# Mutating an antibody Fv against a Meira miltonrushii ABM domain-containing protein

The starting design was an antibody Fv set against the helices and neighbouring strands of an ABM domain-containing protein from Meira miltonrushii.

Target sequence: MSLGPNFLGKTPGPDSGPFSAVANITAKSESDLKEIMPLLLAVQKNANSNNEPDCTEYKVIQAHDDPLAIVVYEQYNSADALSFHYNQEDFQKFAKAAGEKTSVAHLRFYKHITQ

Starting design: VH: EVQLVQSGPELKKPGASVKVSCKASGYTYTRRFMNWVRQAPGQGLEWMGWIEWNDGKATYADDFKGRFVFSLDTSVSTAYLQISSLKAEDTAVYYCERDFMLGNWGQGTLVTVSS VL: DIQVTQSPSSLSASVGDRVTITCITSTDFFMFLNWYQQKPGKVPKLLISGAGSLWPGVPSRFSGSGSGTDFTLTISSLQPEDVATYYCLQVFFKPKTFGQGTKVEIK

Co-folded model of the target and the binder:
């Protein structure tokens, strides 16, 4: 089954420990990216601050070969930390502004592989 | 396992007040939110809003601003819904719910308002 | 506010029929959309989280899918114990928004 323009992978269970999330977000246009990128960077700043102590990594990165293609790498200690992140004011502002401005929005959750 | 145990059914007259309790236990991770949901007889589910455990900040859906007050007693891990100036149309089952991404509903509290 | 429109409001089907319930959202940005089953006099029970993730203990005849603004709950072979009202809930945006409900009955 192919991924559509929007995809949400299986979410971590409510008692999950540490895990990562990877978001693949492609803006529809340069104009759309200019609108949403400052909001996404505000999300990144808050996620890396004392306001989200259980978000242990949050990094926005841009493809070298496609300036509209963005990846967000995220790490959380638990499922409640993920829920808390999505309910932050900066995230809500970003998410509301991103509506109708992305051609790809994929989110998948990953368990950490040790050794 | 998270358990939410609500106070028993209430029969009230118009103009009275009621306070529904929801005692939370069994959290593995940090408590963040407590949602309140109303269901009038034969009707659908309505999100009333939530309260945040860490600072007691309440957010109300528009239809529930006024006579509806959320509160906490963190010393006994209990959230409360108080309804003042009861009207017949407040007759409903009131549910507490931990976090919709994490699950766990209280059993519901029937509040009946009749003369 | 994000609008959620659920359809149909009710349906009647025979045991073994395939049943589909739909919720449409007012935004195409990524949605945690949950599906709940509520039997008369009972608390709502989570069936599907995040559009497509089957909750533990839920029979495999239940499935969820979503694309863009369109989300569906499917019961592949309706059973007598599936008589209930079903609700979707968008949980990603504030305020949280329930669909209006779909009452499912056996003919």
């Amino acid at each position: 089954m192919s991924l559509g323009p929007n995809f949400l992978g299986k979410t971590p269970g409510p008692d999950s420990g540490p895990f990562s999330a990877v978001a693949n977000i492609t803006a529809k246009s340069e104009s759309d990216l200019k609108e949403i990128m400052p909001l996404l960077l505000a999300v990144q700043k808050n996620a890396n601050s004392n306001n989200e102590p259980d978000c242990t990594e949050y990094k926005v990165i841009q493809a070298h070969d496609d300036p509209l293609a963005i990846v967000v790498y995220e790490q959380y200690n638990s499922a409640d930390a993920l829920s808390f992140h999505y309910n932050q004011e900066d995230f809500q502002k970003f998410a509301k502004a991103a509506g109708e401005k992305t051609s790809v929005a994929h989110l998948r959750f990953y368990k950490h592989i040790t050794q | 396992e998270v358990q939410l145990v609500q106070s028993g059914p209430e029969l009230k007259k118009p103009g009275a007040s009621v306070k529904v309790s929801c005692k939370a236990s069994g959290y593995t991770y940090t408590r963040r939110f407590m949602n309140w949901v109303r269901q009038a007889p034969g009707q659908g589910l309505e999100w009333m809003g939530w309260i945040e455990w860490n600072d007691g900040k309440a957010t109300y859906a528009d239809d529930f601003k006024g006579r509806f007050v959320f509160s906490l007693d963190t010393s006994v891990s209990t959230a409360y819904l108080q309804i003042s100036s009861l009207k017949a149309e407040d007759t409903a089952v009131y549910y507490c719910e931990r976090d919709f991404m994490l699950g766990n509903w209280g059993q519901g509290t029937l509040v009946t308002v009749s003369s | 506010d994000i609008q959620v429109t659920q359809s149909p409001s009710s349906l009647s089907a025979s045991v073994g029929d395939r049943v589909t319930i739909t919720c449409i959202t007012s935004t195409d940005f990524f949605m945690f959309l949950n599906w709940y089953q509520q039997k008369p006099g009972k608390v709502p029970k989570l069936l599907i989280s995040g559009a497509g993730s089957l909750w533990p203990g839920v029979p495999s005849r239940f499935s969820g899918s979503g694309s863009g603004t369109d989300f569906t709950l499917t019961i592949s072979s309706l059973q007598p114990e599936d008589v209930a009202t079903y609700y979707c809930l968008q949980v990603f945006f504030k305020p949280k928004t329930f669909g209006q409900g779909t009452k499912v009955e056996i003919k």

All structures and binding effects here came from computational prediction, and none was measured in a lab. H: and L: mark the binder's heavy and light chains, each numbered sequentially rather than by an antibody scheme. Unprefixed residues belong to the target.

The heavy chain lay mainly along the helix from Ala79 to Asn87. CDR-L3 covered the stretch from Tyr86 to Lys96, and CDR-L1 reached strand residues such as Leu8 and Leu107. Each round was compared with the template, meaning the best design up to that point.

## CDR-L3, CDR-L1 and the heavy-chain loops

Round 1 changed L:lysine 94 to proline. The lysine had packed on Gln92, and its backbone had hydrogen-bonded to Gln92 and Lys96. Predicted affinity was lower than the template's. Proline kept the packing but lost both bonds, plausibly because it lacks a backbone NH and constrains the loop.

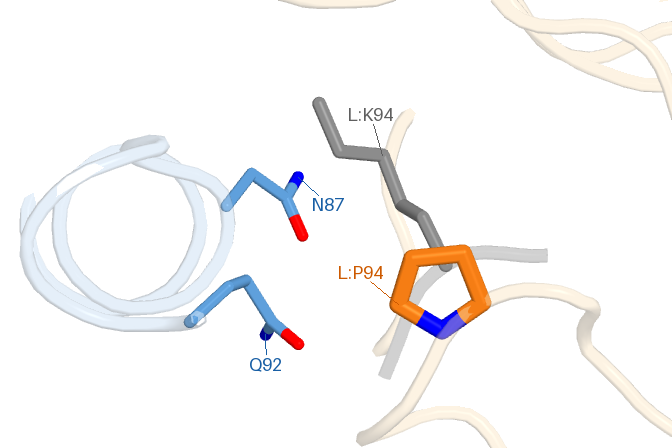
L:lysine 94 to proline near Asn87 and Gln92, with the old side chain gray, the new one orange and target residues blue. Throughout, dashed lines are the polar contacts of just the one model drawn; a bond that most other predictions lack is treated as absent in the text.

Round 2 changed L:phenylalanine 29, which had rested on Phe94, Ala95, Ala98 and Ala105, to tyrosine. The variant performed worse than the template in the prediction. Tyrosine kept Ala98 and Ala105 and gained Gly99, but left Phe94 and Ala95. Its hydroxyl may have fitted poorly in that nonpolar spot.

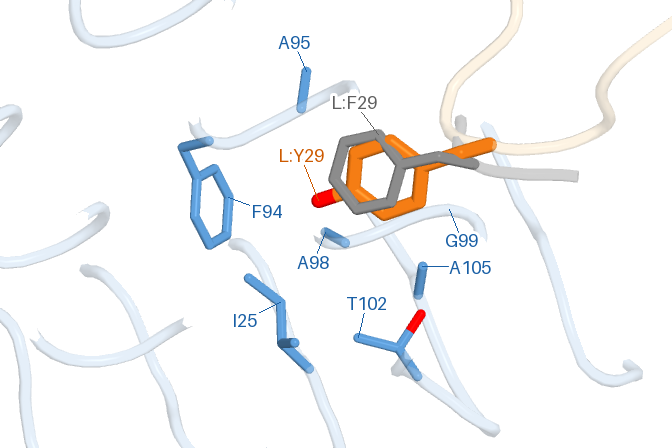
L:phenylalanine 29 to tyrosine among Phe94, Ala95, Ala98, Gly99 and Ala105.

Round 3 combined H:arginine 32 to alanine, H:aspartate 99 to valine, L:phenylalanine 30 to glycine and L:phenylalanine 93 to tyrosine. H:Arg32 had salt-bridged Asp54 and touched Phe84, while H:Asp99 had hydrogen-bonded to Ser83. L:Phe30 had contacted Leu107, and L:Phe93 had lain on Ala95 and Lys96.

The set was predicted to weaken binding greatly. The pose shifted, and the new alanine, valine and glycine hardly reached the target. L:Tyr93 kept its packing and added a bond to the Ala95 backbone. Shedding so much contact at once was a likely cause, though no single mutation could be blamed.

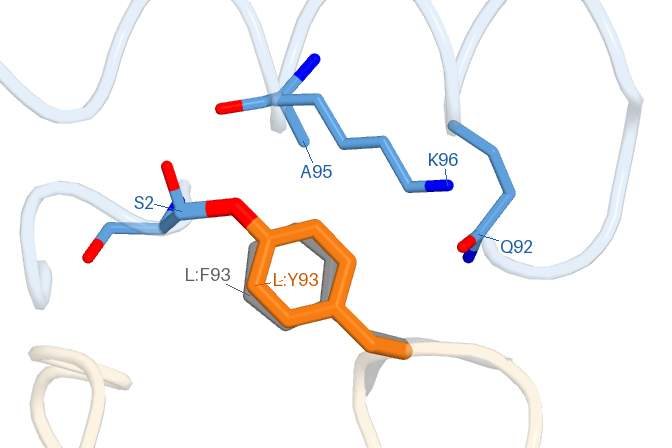
L:phenylalanine 93 to tyrosine beside Gln92, Ala95 and Lys96.

Round 4 changed H:arginine 32 to valine, H:tryptophan 50 to histidine, L:phenylalanine 29 to histidine and L:phenylalanine 30 to leucine. H:Trp50 had packed on Asn87, and the others had the contacts described above. The computed effect on binding was favorable, and this became the template.

H:Val32 met Asp80, and H:His50 stayed on Asn87. L:His29 moved to Gly99 and Glu100, hydrogen-bonding to the latter, while L:Leu30 lay against Phe7, Leu8 and Ala105. The unchanged H:Arg31 gained bonds to the Asn50 and Asn51 backbones. The loops may have settled into a better fit, but the credit belonged to the set. H:Tyr29 lost its hold on Asp15 and Ser16, as it had in the earlier rounds, so that loss did not distinguish the outcomes.

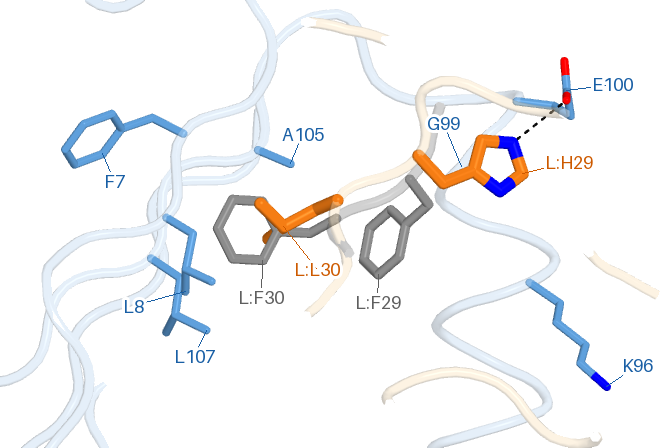
L:phenylalanine 29 to histidine and L:phenylalanine 30 to leucine, with Phe7, Leu8, Gly99, Glu100 and Ala105.

Round 5 trimmed L:leucine 30, the new neighbour of Phe7, Leu8 and Ala105, to alanine. The mutation had essentially no effect on modelled binding, and the template stayed. Alanine made no lasting target contact, suggesting that the leucine's packing had contributed little.

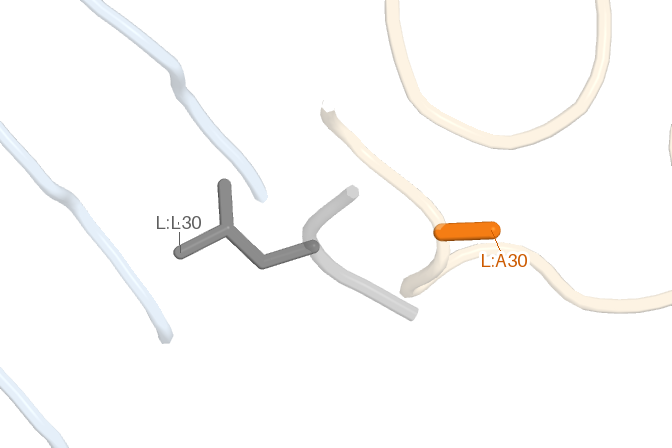
L:leucine 30 to alanine, with the old binder laid onto the new pose and no target residue close enough to draw.

## The light chain along the Thr11 loop and the strands

Round 6 changed L:serine 49, a framework residue that had only grazed Thr11, to tyrosine. Predicted affinity was higher, and the variant became the template. Tyrosine packed on Thr11 and hydrogen-bonded to its backbone, probably spanning a gap too wide for serine. H:Phe100 also gained Pro14 and Ala79, while H:Leu102 lost Pro14 and Asp80.

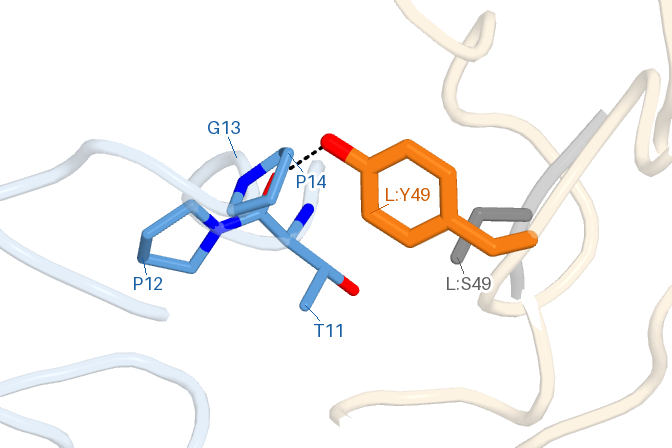
L:serine 49 to tyrosine beside Thr11, Pro12, Gly13 and Pro14.

Round 7 changed L:aspartate 28 to asparagine, L:phenylalanine 32 to methionine, L:tyrosine 49 to methionine and L:phenylalanine 92 to isoleucine. L:Asp28 had touched Pro5 and bonded to Asn6 through its backbone, and L:Tyr49 had held Thr11. L:Phe32 had covered Leu8, Tyr86 and Phe109, and L:Phe92 had covered Tyr86, Phe91 and Ala95.

This variant was predicted to fare worse than the template. L:Asn28 barely reached the target, L:Met49 lacked the Thr11 hydrogen bond, and L:Ile92 lost Ala95, although L:Met32 kept its predecessor's partners. The lost bonds or the removal of aromatic rings could have been responsible.

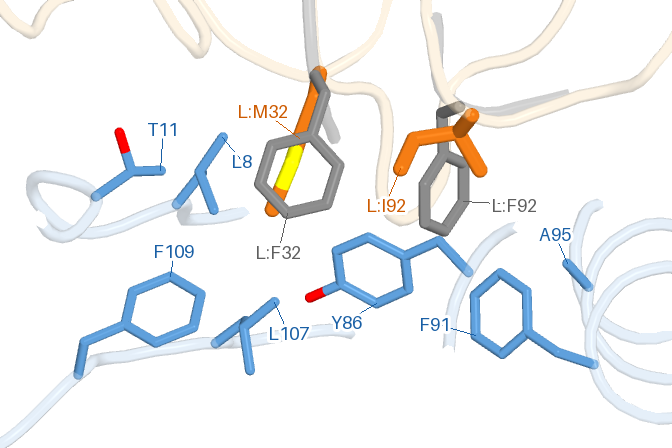
L:phenylalanine 32 to methionine and L:phenylalanine 92 to isoleucine near Leu8, Tyr86, Phe91, Ala95 and Phe109.

## CDR-H1 and the surface around Phe84

Round 8 changed H:phenylalanine 33, which had sat on Phe84 and Asn87, to tyrosine. This was predicted to leave binding about the same, and it was not carried forward. Tyrosine kept both contacts and added hydrogen bonds to Gln88 and the Asn87 backbone. Such bonds may only repay the cost of taking a hydroxyl out of water.

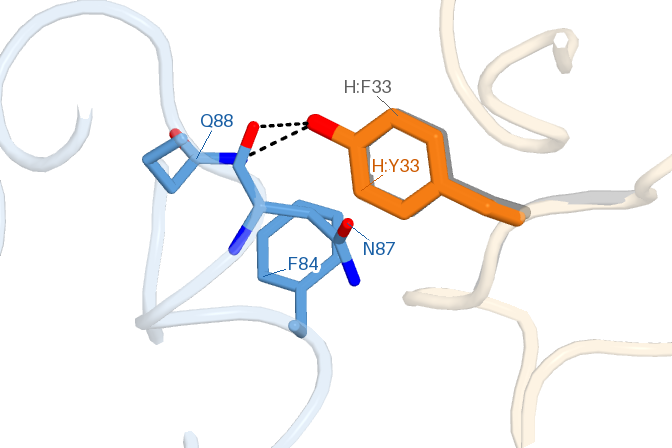
H:phenylalanine 33 to tyrosine beside Phe84, Asn87 and Gln88.

Round 9 changed H:arginine 31 to tryptophan. The arginine had packed on Pro53 and Phe84 and hydrogen-bonded to the Asn50 backbone. The modelled effect on binding was unfavorable. Tryptophan preserved the packing but not the bond, which suggested that arginine's long reach and polar tip mattered.

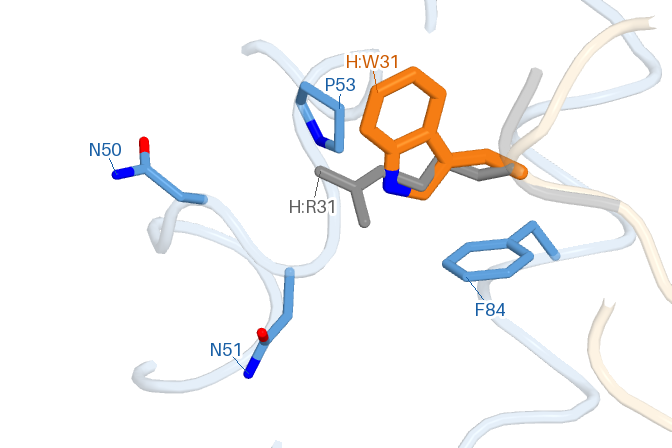
H:arginine 31 to tryptophan near Asn50, Asn51, Pro53 and Phe84.

Round 10 changed H:phenylalanine 33, still resting on Phe84 and Asn87, to leucine. The mutation impaired predicted binding. Leucine touched the same residues, but H:His50 lost Asn87 and L:Phe32 lost Leu8. Since tyrosine had been tolerated, a flat ring probably supported this part of the interface better than a branched chain.

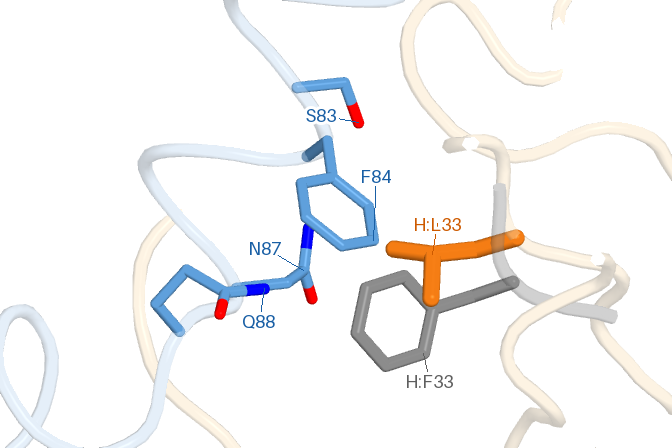
H:phenylalanine 33 to leucine near Ser83, Phe84, Asn87 and Gln88.

Round 11 combined H:arginine 31 to tyrosine, L:aspartate 28 to serine, L:serine 53 to isoleucine and L:lysine 94 to leucine. H:Arg31, L:Ser53 and L:Lys94 had hydrogen-bonded to the backbones of Asn50, Thr11 and Asn87, respectively, and L:Asp28 had contacted Pro5 and Asn6.

Computed affinity was lower than the template's. Those bonds to Asn50, Thr11 and Asn87 disappeared, as did the Pro5 contact. H:Tyr31 still packed on Pro53 and Phe84, L:Ile53 touched Lys10, and L:Ser28 and L:Leu94 kept their own backbone bonds. The result fitted round 9 in suggesting that packing was a poor substitute for these polar contacts, without isolating any of them.

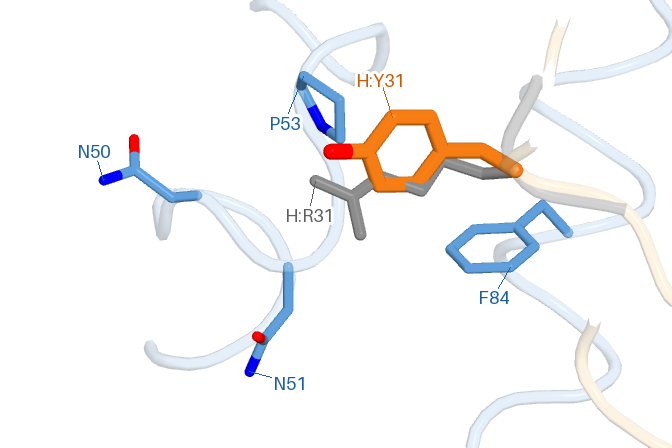
H:arginine 31 to tyrosine near Asn50, Asn51, Pro53 and Phe84.

## The CDR3 loops and their surroundings

Round 12 changed H:aspartate 99, by then only brushing Ser83, to leucine. The variant did worse than the template in the prediction. Leucine was just as marginal, so its own contacts did not explain the drop. Neighbouring H:Phe100 traded Pro14 and Ala79 for Ser83, hinting that the aspartate helped shape the loop.

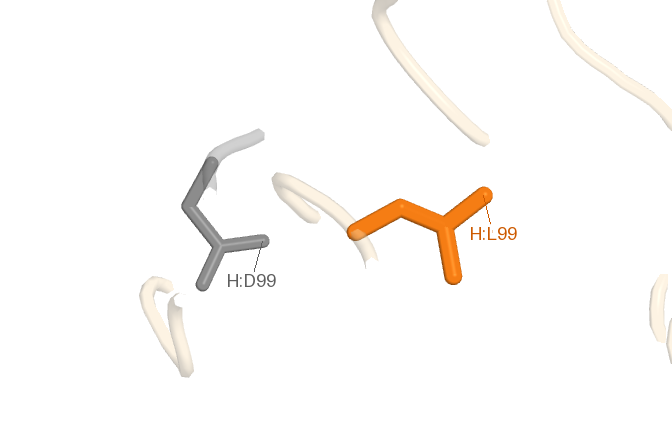
H:aspartate 99 to leucine, with the old binder laid onto the new pose and no target residue near enough to show.

Round 13 changed H:phenylalanine 100, which had packed on Pro14, Ala79 and Asp80, to leucine. Binding was predicted to stay about level, and the template was kept. Leucine retained only Asp80. The ring's other contacts thus seemed dispensable, which also made their loss a doubtful explanation for round 12.

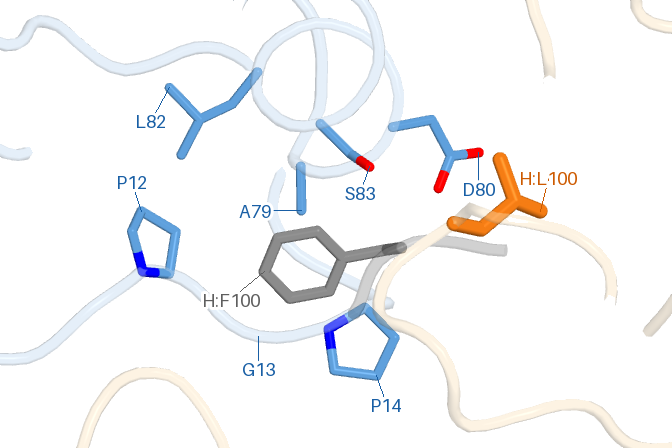
H:phenylalanine 100 to leucine near Pro14, Ala79, Asp80 and Ser83.

Round 14 changed L:phenylalanine 93, the ring lying on Ala95 and Lys96, to serine. The predicted effect was strongly unfavorable. Serine lost both partners and scarcely reached Gln92, and light-chain contacts with Pro5, Asn6 and His106 went too. The ring had probably anchored the light chain on this helix.

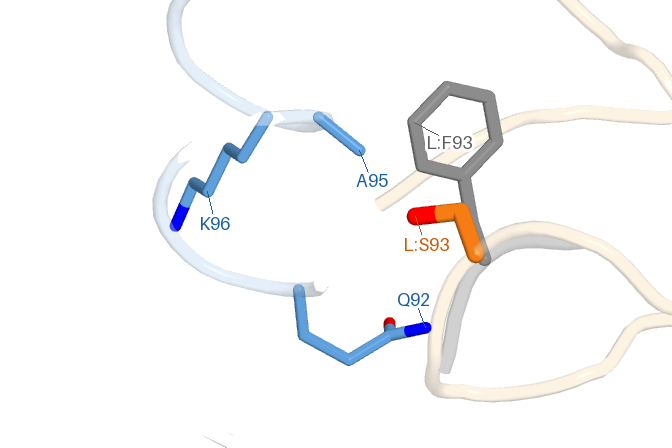
L:phenylalanine 93 to serine beside Gln92, Ala95 and Lys96.

Round 15 changed H:phenylalanine 33 to lysine, H:arginine 98 to serine, L:glycine 50 to aspartate and L:lysine 94 to methionine. H:Phe33 had rested on Phe84 and Asn87, and L:Lys94 had bonded to Asn87, Gln92 and Lys96. H:Arg98 had lightly touched Asp80, and L:Gly50 had skimmed Leu8 and Thr11.

Together, the mutations severely impaired predicted binding. No reliable pose emerged, so new contacts could not be read. Placing charges beside nonpolar Phe84 and Leu8 was one possible cause.

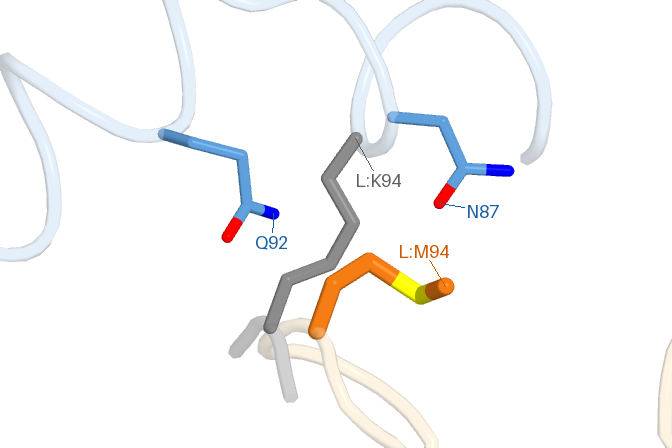
L:lysine 94 to methionine, shown with Asn87 and Gln92.

## The whole interface

The best design was the round 6 template, carrying H:Val32, H:His50, L:His29, L:Leu30 and L:Tyr49. It was predicted to bind far better than the start, with a confidently modelled interface.

Final design: VH: EVQLVQSGPELKKPGASVKVSCKASGYTYTRVFMNWVRQAPGQGLEWMGHIEWNDGKATYADDFKGRFVFSLDTSVSTAYLQISSLKAEDTAVYYCERDFMLGNWGQGTLVTVSS VL: DIQVTQSPSSLSASVGDRVTITCITSTDHLMFLNWYQQKPGKVPKLLIYGAGSLWPGVPSRFSGSGSGTDFTLTISSLQPEDVATYYCLQVFFKPKTFGQGTKVEIK

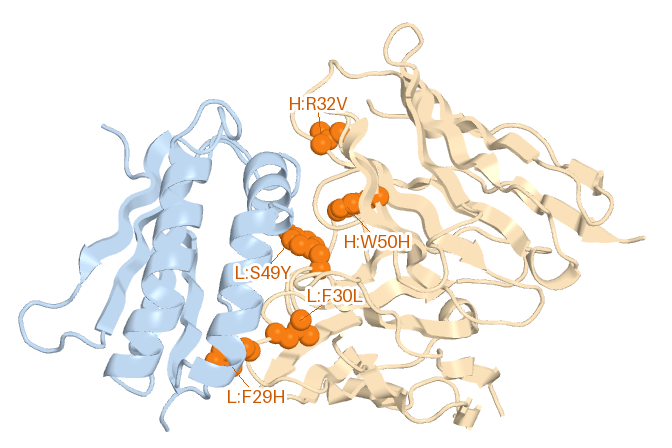
The whole final complex, with the target pale blue, the binder pale orange and side chains that differ from the start as orange spheres.

The predictions favored aromatic rings against the helices, most clearly L:Phe93 on Ala95 and Lys96, and phenylalanine or tyrosine at H:33 on Phe84 and Asn87. L:Phe32 and L:Phe92 covered the patch around Tyr86, though neither was tested alone.

Around that core, they favored side chains able to reach target backbone, namely L:Tyr49 at Thr11 and H:Arg31 at Asn50. L:Lys94 at Asn87, L:Ser53 at Thr11 and L:His29, which ended up bonding to Gly99 and Thr102, fitted the same pattern on weaker evidence. L:30 and H:100 tolerated smaller side chains.

The predictions argued against serine at L:93, proline at L:94, tyrosine in place of L:Phe29, leucine at H:33 or H:99, and trading the hydrogen bond of H:Arg31 for aromatic bulk.